# Designing a nanobody against a bacterial phosphoesterase

The target was a bacterial phosphoesterase, or possibly one domain of it.

Target sequence: MKIVVMSDTHLERVTDRFESLCAAYCEGADLVIHLGDWARHSVLNFLERYPLEAVAGNMDDSGIHERLPVKKVIRVRGHRLGIIHGWGSPVGLRHRLMDEFENVEAILFGHTHQALQLVEHGIFWFNPGSVYLGRGERANSLGILNIEDRITGEIVTL

Starting nanobody, numbered sequentially like the target: DVQLVESGGGLVQPGGSLRLSCAASGDILYLILAGWYRQAPGKQRELVATIDHFGRTKYADSVKGRFTISRDNAKNTVYLQMNSLRPEDTAVYYCNALASISRDEVEDYWGQGTLVTVSS

A model of the two together, with the target as the first chain:
Amino acid sequence: MKIVVMSDTHLERVTDRFESLCAAYCEGADLVIHLGDWARHSVLNFLERYPLEAVAGNMDDSGIHERLPVKKVIRVRGHRLGIIHGWGSPVGLRHRLMDEFENVEAILFGHTHQALQLVEHGIFWFNPGSVYLGRGERANSLGILNIEDRITGEIVTL
Amino acid sequence: DVQLVESGGGLVQPGGSLRLSCAASGDILYLILAGWYRQAPGKQRELVATIDHFGRTKYADSVKGRFTISRDNAKNTVYLQMNSLRPEDTAVYYCNALASISRDEVEDYWGQGTLVTVSS
């Protein structure tokens, strides 16, 4: 199972660059995950053209929070993953996020805008980084997960 | 709990046709992605076709133009119409579905498989 993971798009609207990025990466994916901080419901509406699972982030408005949960559990190929945006200081963040889930093998998160892939305390931690820097002015990164007998990840620099 | 049940496999001659069915049962909100995979003896499992809840389809290159995936949302059933069958299509065919179980939970499911044998 191939999963494209995005976070922190921070877009005011769907741009031609975002459409092209999604055509390049999302068309081949079995699932698209967005970890929050959209910024607008039009971006959410656009991504619903793909098999999408998503959470709301801290900067998202009440309209997005009405449509999306703040956290979700995904079970694929026998693997249990928690997805959540995150909050507060980057210091101690993963410790706080551990408390949000029970018996997960992986936690996918955003918030920090910093790409991360590591194993710590028996958990596979994955942050795709932010898709854009600034207000959509500079592309940055996204993630790709492959889930079969094990979870493997890749951070893609855009 | 969710179960996937495949049917429609069997023995067919080269150039023949089969229609596979996969019925989903249990408490689900909707099927996010459904599809067919196949595994020949001694081979890795490979994607055949997928269909999402908007009806968008994806096919392996080896089956394009010969196989058609479709779905009936009222019956929670996914179909694979297989035409112009070849000996290399011989495999166990597995249904897979990624389902939304609740607002907070998503899970994938597999059927038990149905054998398709293409032999003269």

All structures and binding effects described here were predicted by computation, and none was measured.

## The CDR1 and CDR2 contacts

The first variant changed K to T at position 58 of the binder, in CDR2, and its predicted binding was worse than that of the parent sequence. K58 had formed a salt bridge with target D30 and a hydrogen bond to the backbone of target G28. The variant could not be placed reliably, perhaps because a short, neutral threonine could replace neither the reach nor the charge of lysine. K58 was retained.

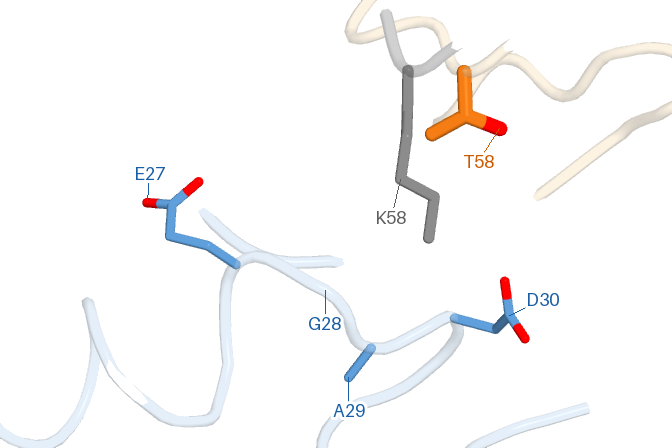
K to T at position 58 near target E27, G28, A29 and D30, with the old side chain gray, the new one orange and target residues blue. Each close-up shows one of several predicted models, with close polar atoms joined by dashes; only those that persist from model to model count as bonds in the text.

After mutation of I to L at position 32, in CDR1, the binder showed a predicted gain in affinity. I32 had packed against target P51 and E53, whereas L32 touched only E53. Elsewhere, binder H53 gained a hydrogen bond to the backbone of target E48, and binder V106 lost contact with target I74. The differently branched side chain may have let the loops settle better, although the contacts gave no clear explanation. This variant became the parent sequence.

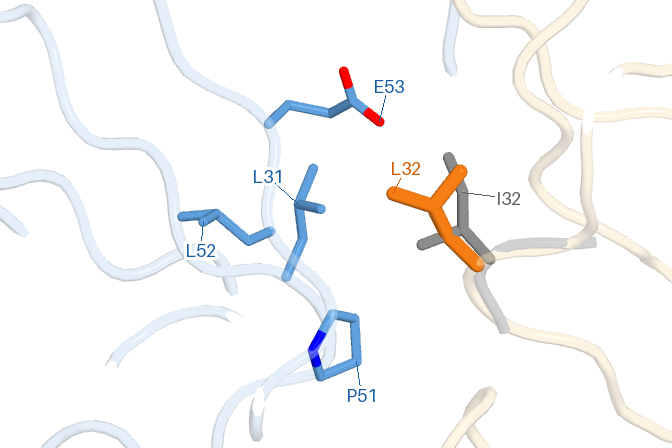
I to L at position 32, beside target L31, P51, L52 and E53.

Changing L to K at position 33, also in CDR1, appeared highly detrimental to predicted binding. L33 had rested against target D30, and with lysine no dependable complex emerged. An acidic neighbour might seem to invite a positive charge, but partly burying that charge may have cost more than it returned. The mutation was discarded.

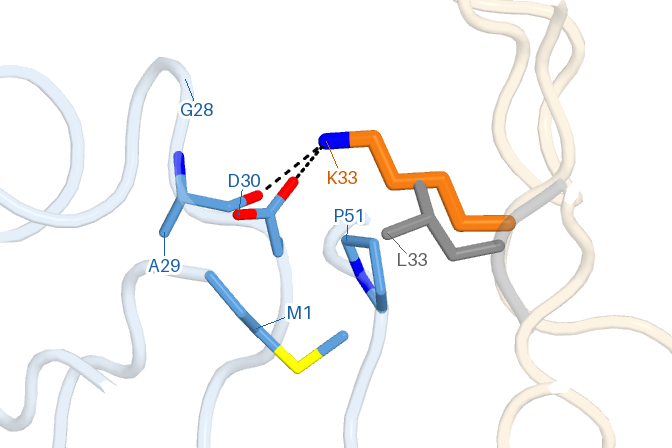
L to K at position 33, near target M1, G28, A29, D30 and P51.

With H to Y at position 53, in CDR2, modelled binding was weaker than that of the parent sequence. The histidine had hydrogen bonded to the backbone of target E48, while the variant's placement was uncertain. The larger tyrosine probably could not offer its polar group at the same point, and H53 stayed.

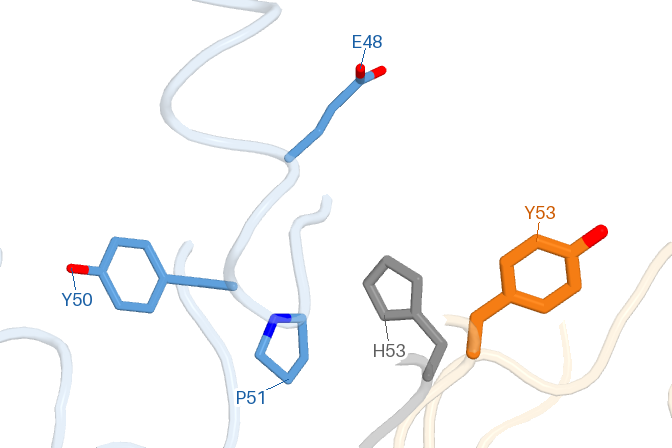
H to Y at position 53, near target E48, Y50 and P51.

## CDR3 along the target strand

Mutation of D to T at position 104, in CDR3, brought a computed gain in affinity. Both residues made the same backbone-to-backbone hydrogen bond with target V73, so no new contact accounted for the result. Threonine favors extended backbone conformations and may have steadied CDR3 in its pairing with the target strand. T104 was carried forward.

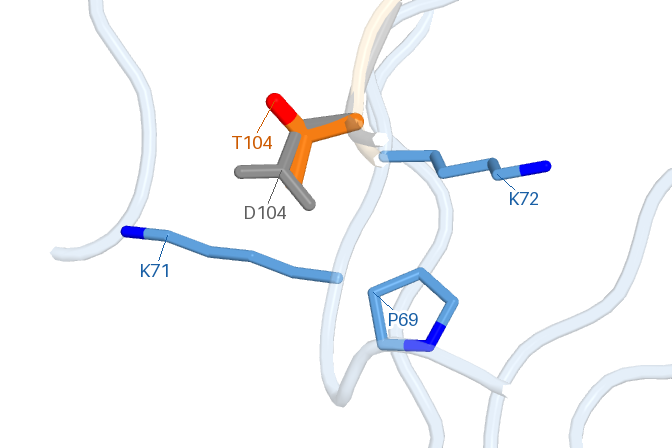
D to T at position 104, near target P69, K71 and K72.

Changing V to T at position 106, further along CDR3, appeared beneficial to predicted binding. Threonine preserved valine's packing on target E53 and I74 and its backbone bonds to target V73 and R75, while adding hydrogen bonds to target E53 and K72. Binder R56 also gained a bond to the backbone of target R49, and binder F54 lost contact with target E48. A side chain of similar shape but with a hydroxyl seemed to suit this charged surface, and it entered the parent sequence.

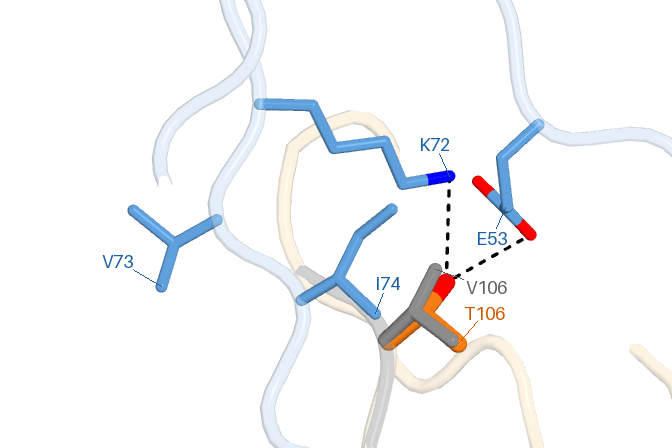
V to T at position 106, among target E53, K72, V73 and I74.

Predicted binding after L to F at position 98, in CDR3, was far worse than that of the parent sequence. L98 had packed against target L31, but the phenylalanine variant found no convincing position on the target. This hydrophobic site probably lacked room for a rigid ring, and leucine was kept.

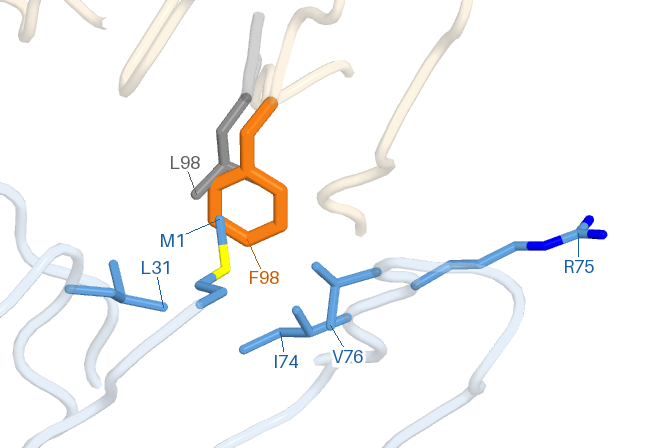
L to F at position 98, near target M1, L31, I74, R75 and V76.

## CDR2 and the tip of CDR3

After D to V at position 52, in CDR2, the binder showed a predicted loss in affinity. Valine packed on target P51 as aspartate had, but its neighbours rearranged. Binder H53 lost its contacts with target E48 and Y50, and binder F54 moved from target R49 to E48. Aspartate may have been helping to hold the loop in shape, and it was retained.

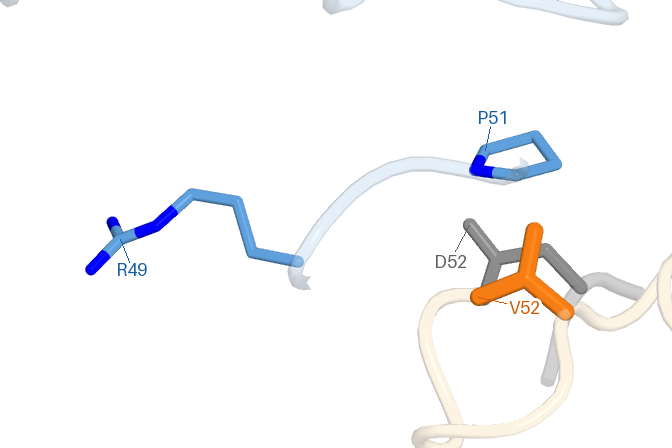
D to V at position 52, beside target R49 and P51.

Mutation of R to V at position 103, in CDR3, appeared severely detrimental in the prediction. The arginine had hydrogen bonded to the backbone of target H65, E66 and L68 and packed against target L68 and P69. The variant had no reliable binding position. Backbone carbonyls at the end of a helix are good partners for arginine, and valine could neither reach them nor donate side-chain hydrogen bonds. R103 stayed.

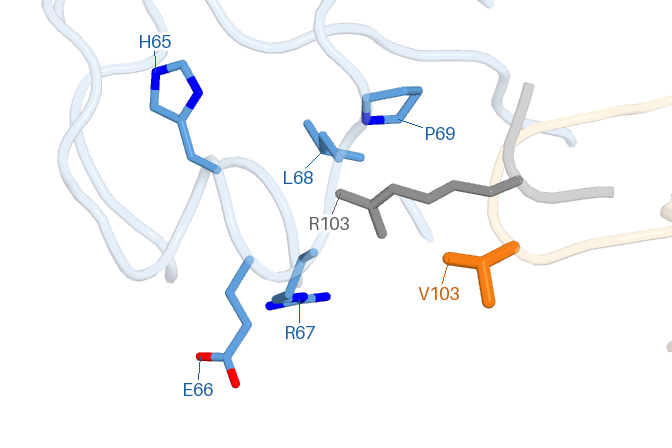
R to V at position 103 near target H65, E66, R67, L68 and P69, with the variant superimposed on the parent's pose.

With R to L at position 56, in CDR2, computed binding fell far below that of the parent sequence. R56 had packed on target Y50 and bonded to the backbone of target R49, despite the like charge of that residue. The leucine variant could not be docked with certainty, suggesting that arginine's length and polar tip outweighed any repulsion. The mutation was dropped.

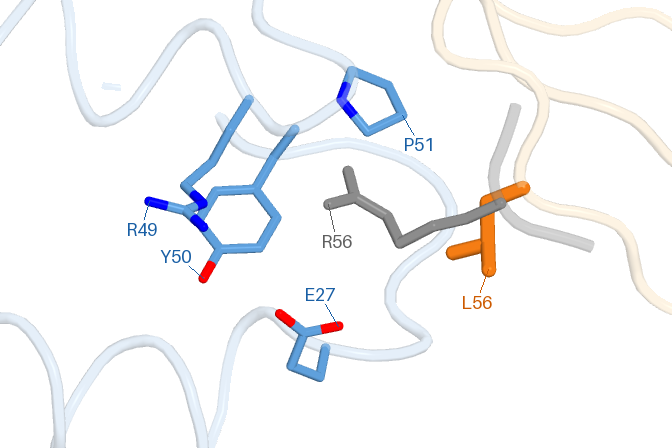
R to L at position 56, near target E27, R49, Y50 and P51.

Changing D to E at position 52 produced a large predicted loss in affinity. Whereas aspartate had packed on target P51, glutamate made no consistent contact, and the binder shifted on the target. Binder H53 lost target E48 and Y50, and binder R56 lost its bond to target R49. Together with the valine variant, this suggested that the site needed a side chain both short and polar, since charge alone did not suffice. D52 was again retained.

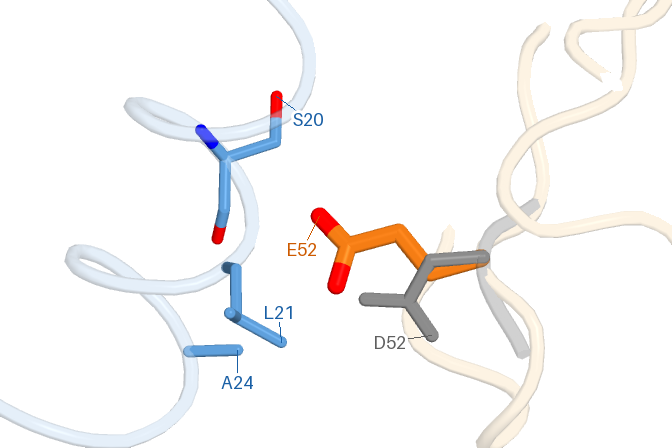
D to E at position 52, with the parent binder superimposed on the variant's pose and target S20, L21 and A24 shown.

Mutation of F to Y at position 54, in CDR2, appeared inconsequential for predicted binding. Both rings packed on target R49, and the added hydroxyl found no partner. Binder K58 gained a bond to the backbone of target E27 but lost its salt bridge with target D30, while binder R56 and T106 lost contacts with target R49 and I74, respectively. The parent sequence was unchanged.

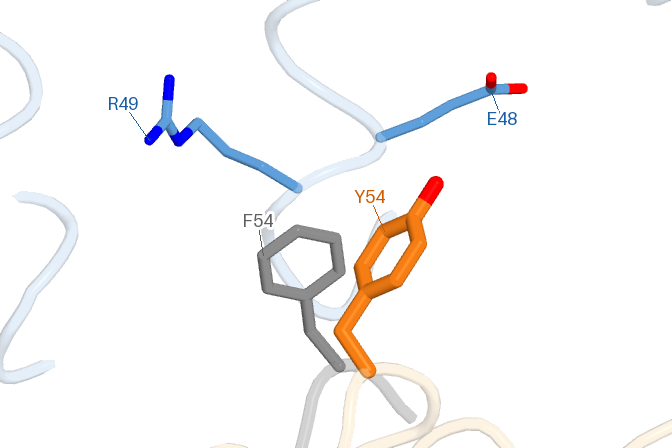
F to Y at position 54, beside target E48 and R49.

## The CDR3 flanks and neighbouring loops

Modelled binding after E to Y at position 107, in CDR3, was better than that of the parent sequence. Glutamate had packed against target R75 and formed a salt bridge with it. Tyrosine packed on target V73 and R75 and hydrogen bonded to target R80. Binder D108 switched its salt bridge from target R77 to R75, while binder T106 and W110 lost packing on target I74 and R77, respectively. The ring's broader contact, with a neighbour taking over the charge pairing, plausibly explained the gain. Y107 was carried forward.

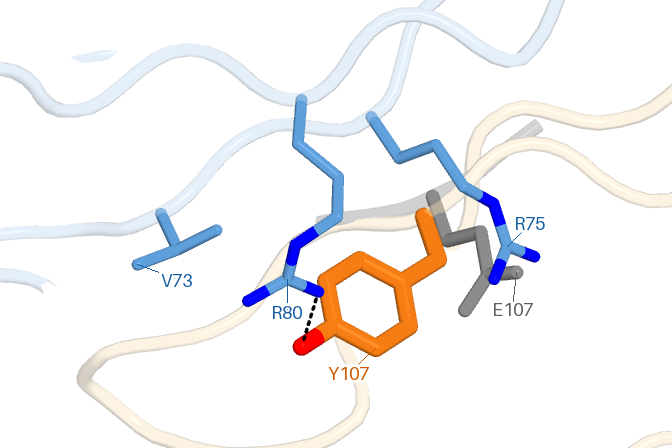
E to Y at position 107, beside target V73, R75 and R80.

When L to K at position 33 was tried in this newer parent sequence, the binder showed a predicted loss in affinity. L33 had only grazed target M1 and D30, whereas lysine packed on D30 and formed a salt bridge with it. Binder R103 gained contacts, but binder L32, Y107 and D108 lost packing on target P51, V73 and R75, respectively. The new salt bridge apparently did not repay the cost of accommodating lysine, and L33 remained.

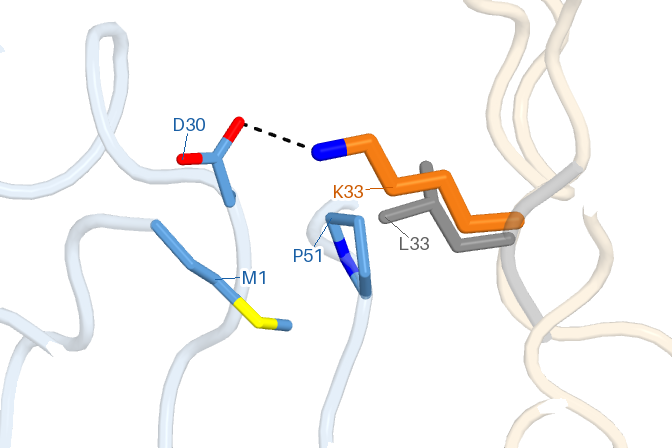
L to K at position 33, near target M1, D30 and P51.

The next variant combined F to A at position 54 in CDR2 with S to R at position 100 and D to E at position 108 in CDR3. Together, these appeared beneficial to predicted binding. A54 gave up most of the ring's contact with target R49. S100 had scarcely reached target K72, whereas R100 formed a salt bridge with target E53 and bonded to the backbone of target L52, though it lay near the like charge of K72. E108 kept the backbone pairing with target R75 but moved the salt bridge from R75 to target R77. Elsewhere, binder H53 gained packing on target P51, and binder T106 lost its bond to target K72. The longer charged side chains may have reached better partners, but no single mutation could be credited. All three were kept.

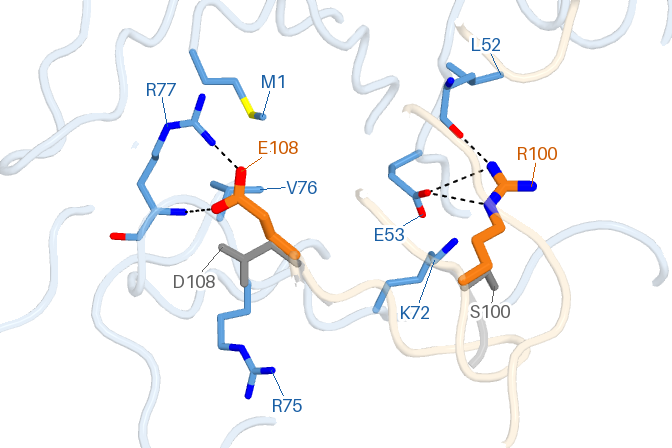
D to E at position 108 and S to R at position 100, with target M1, L52, E53, K72, R75, V76 and R77.

## What the target wants from a binder

That variant was the best overall, with a confidently modelled interface and predicted binding far better than that of the starting nanobody. It carried L32, A54, R100, T104, T106, Y107 and E108.

Final sequence: DVQLVESGGGLVQPGGSLRLSCAASGDILYLLLAGWYRQAPGKQRELVATIDHAGRTKYADSVKGRFTISRDNAKNTVYLQMNSLRPEDTAVYYCNALARISRTETYEYWGQGTLVTVSS

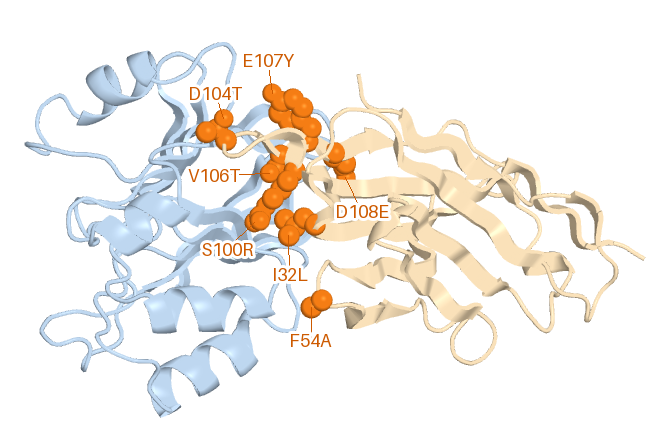
The final complex, with the target pale blue, the binder pale orange and side chains that differ from the start shown as orange spheres.

The predictions favored a CDR3 that paired its backbone with target V73 and R75, using threonines at binder positions 104 and 106, the latter also bonding to target E53. They favored arginine at 103 against the backbone of target H65, E66 and L68, tyrosine at 107 across target R75 and R80, and leucine at 98 against target L31. Binder R100 and E108 complemented target E53 and R77, although their support came only from the combined variant.

Around target E27 to D30 and E48 to E53, the predictions favored leucines at binder positions 32 and 33, a short aspartate at 52, histidine at 53, and long, basic side chains at 56 and 58. Position 54 seemed tolerant. They disfavored added bulk at 52, 53 and 98, valine at 52, shorter neutral residues at 56, 58 and 103, and lysine at 33, even when it formed a salt bridge.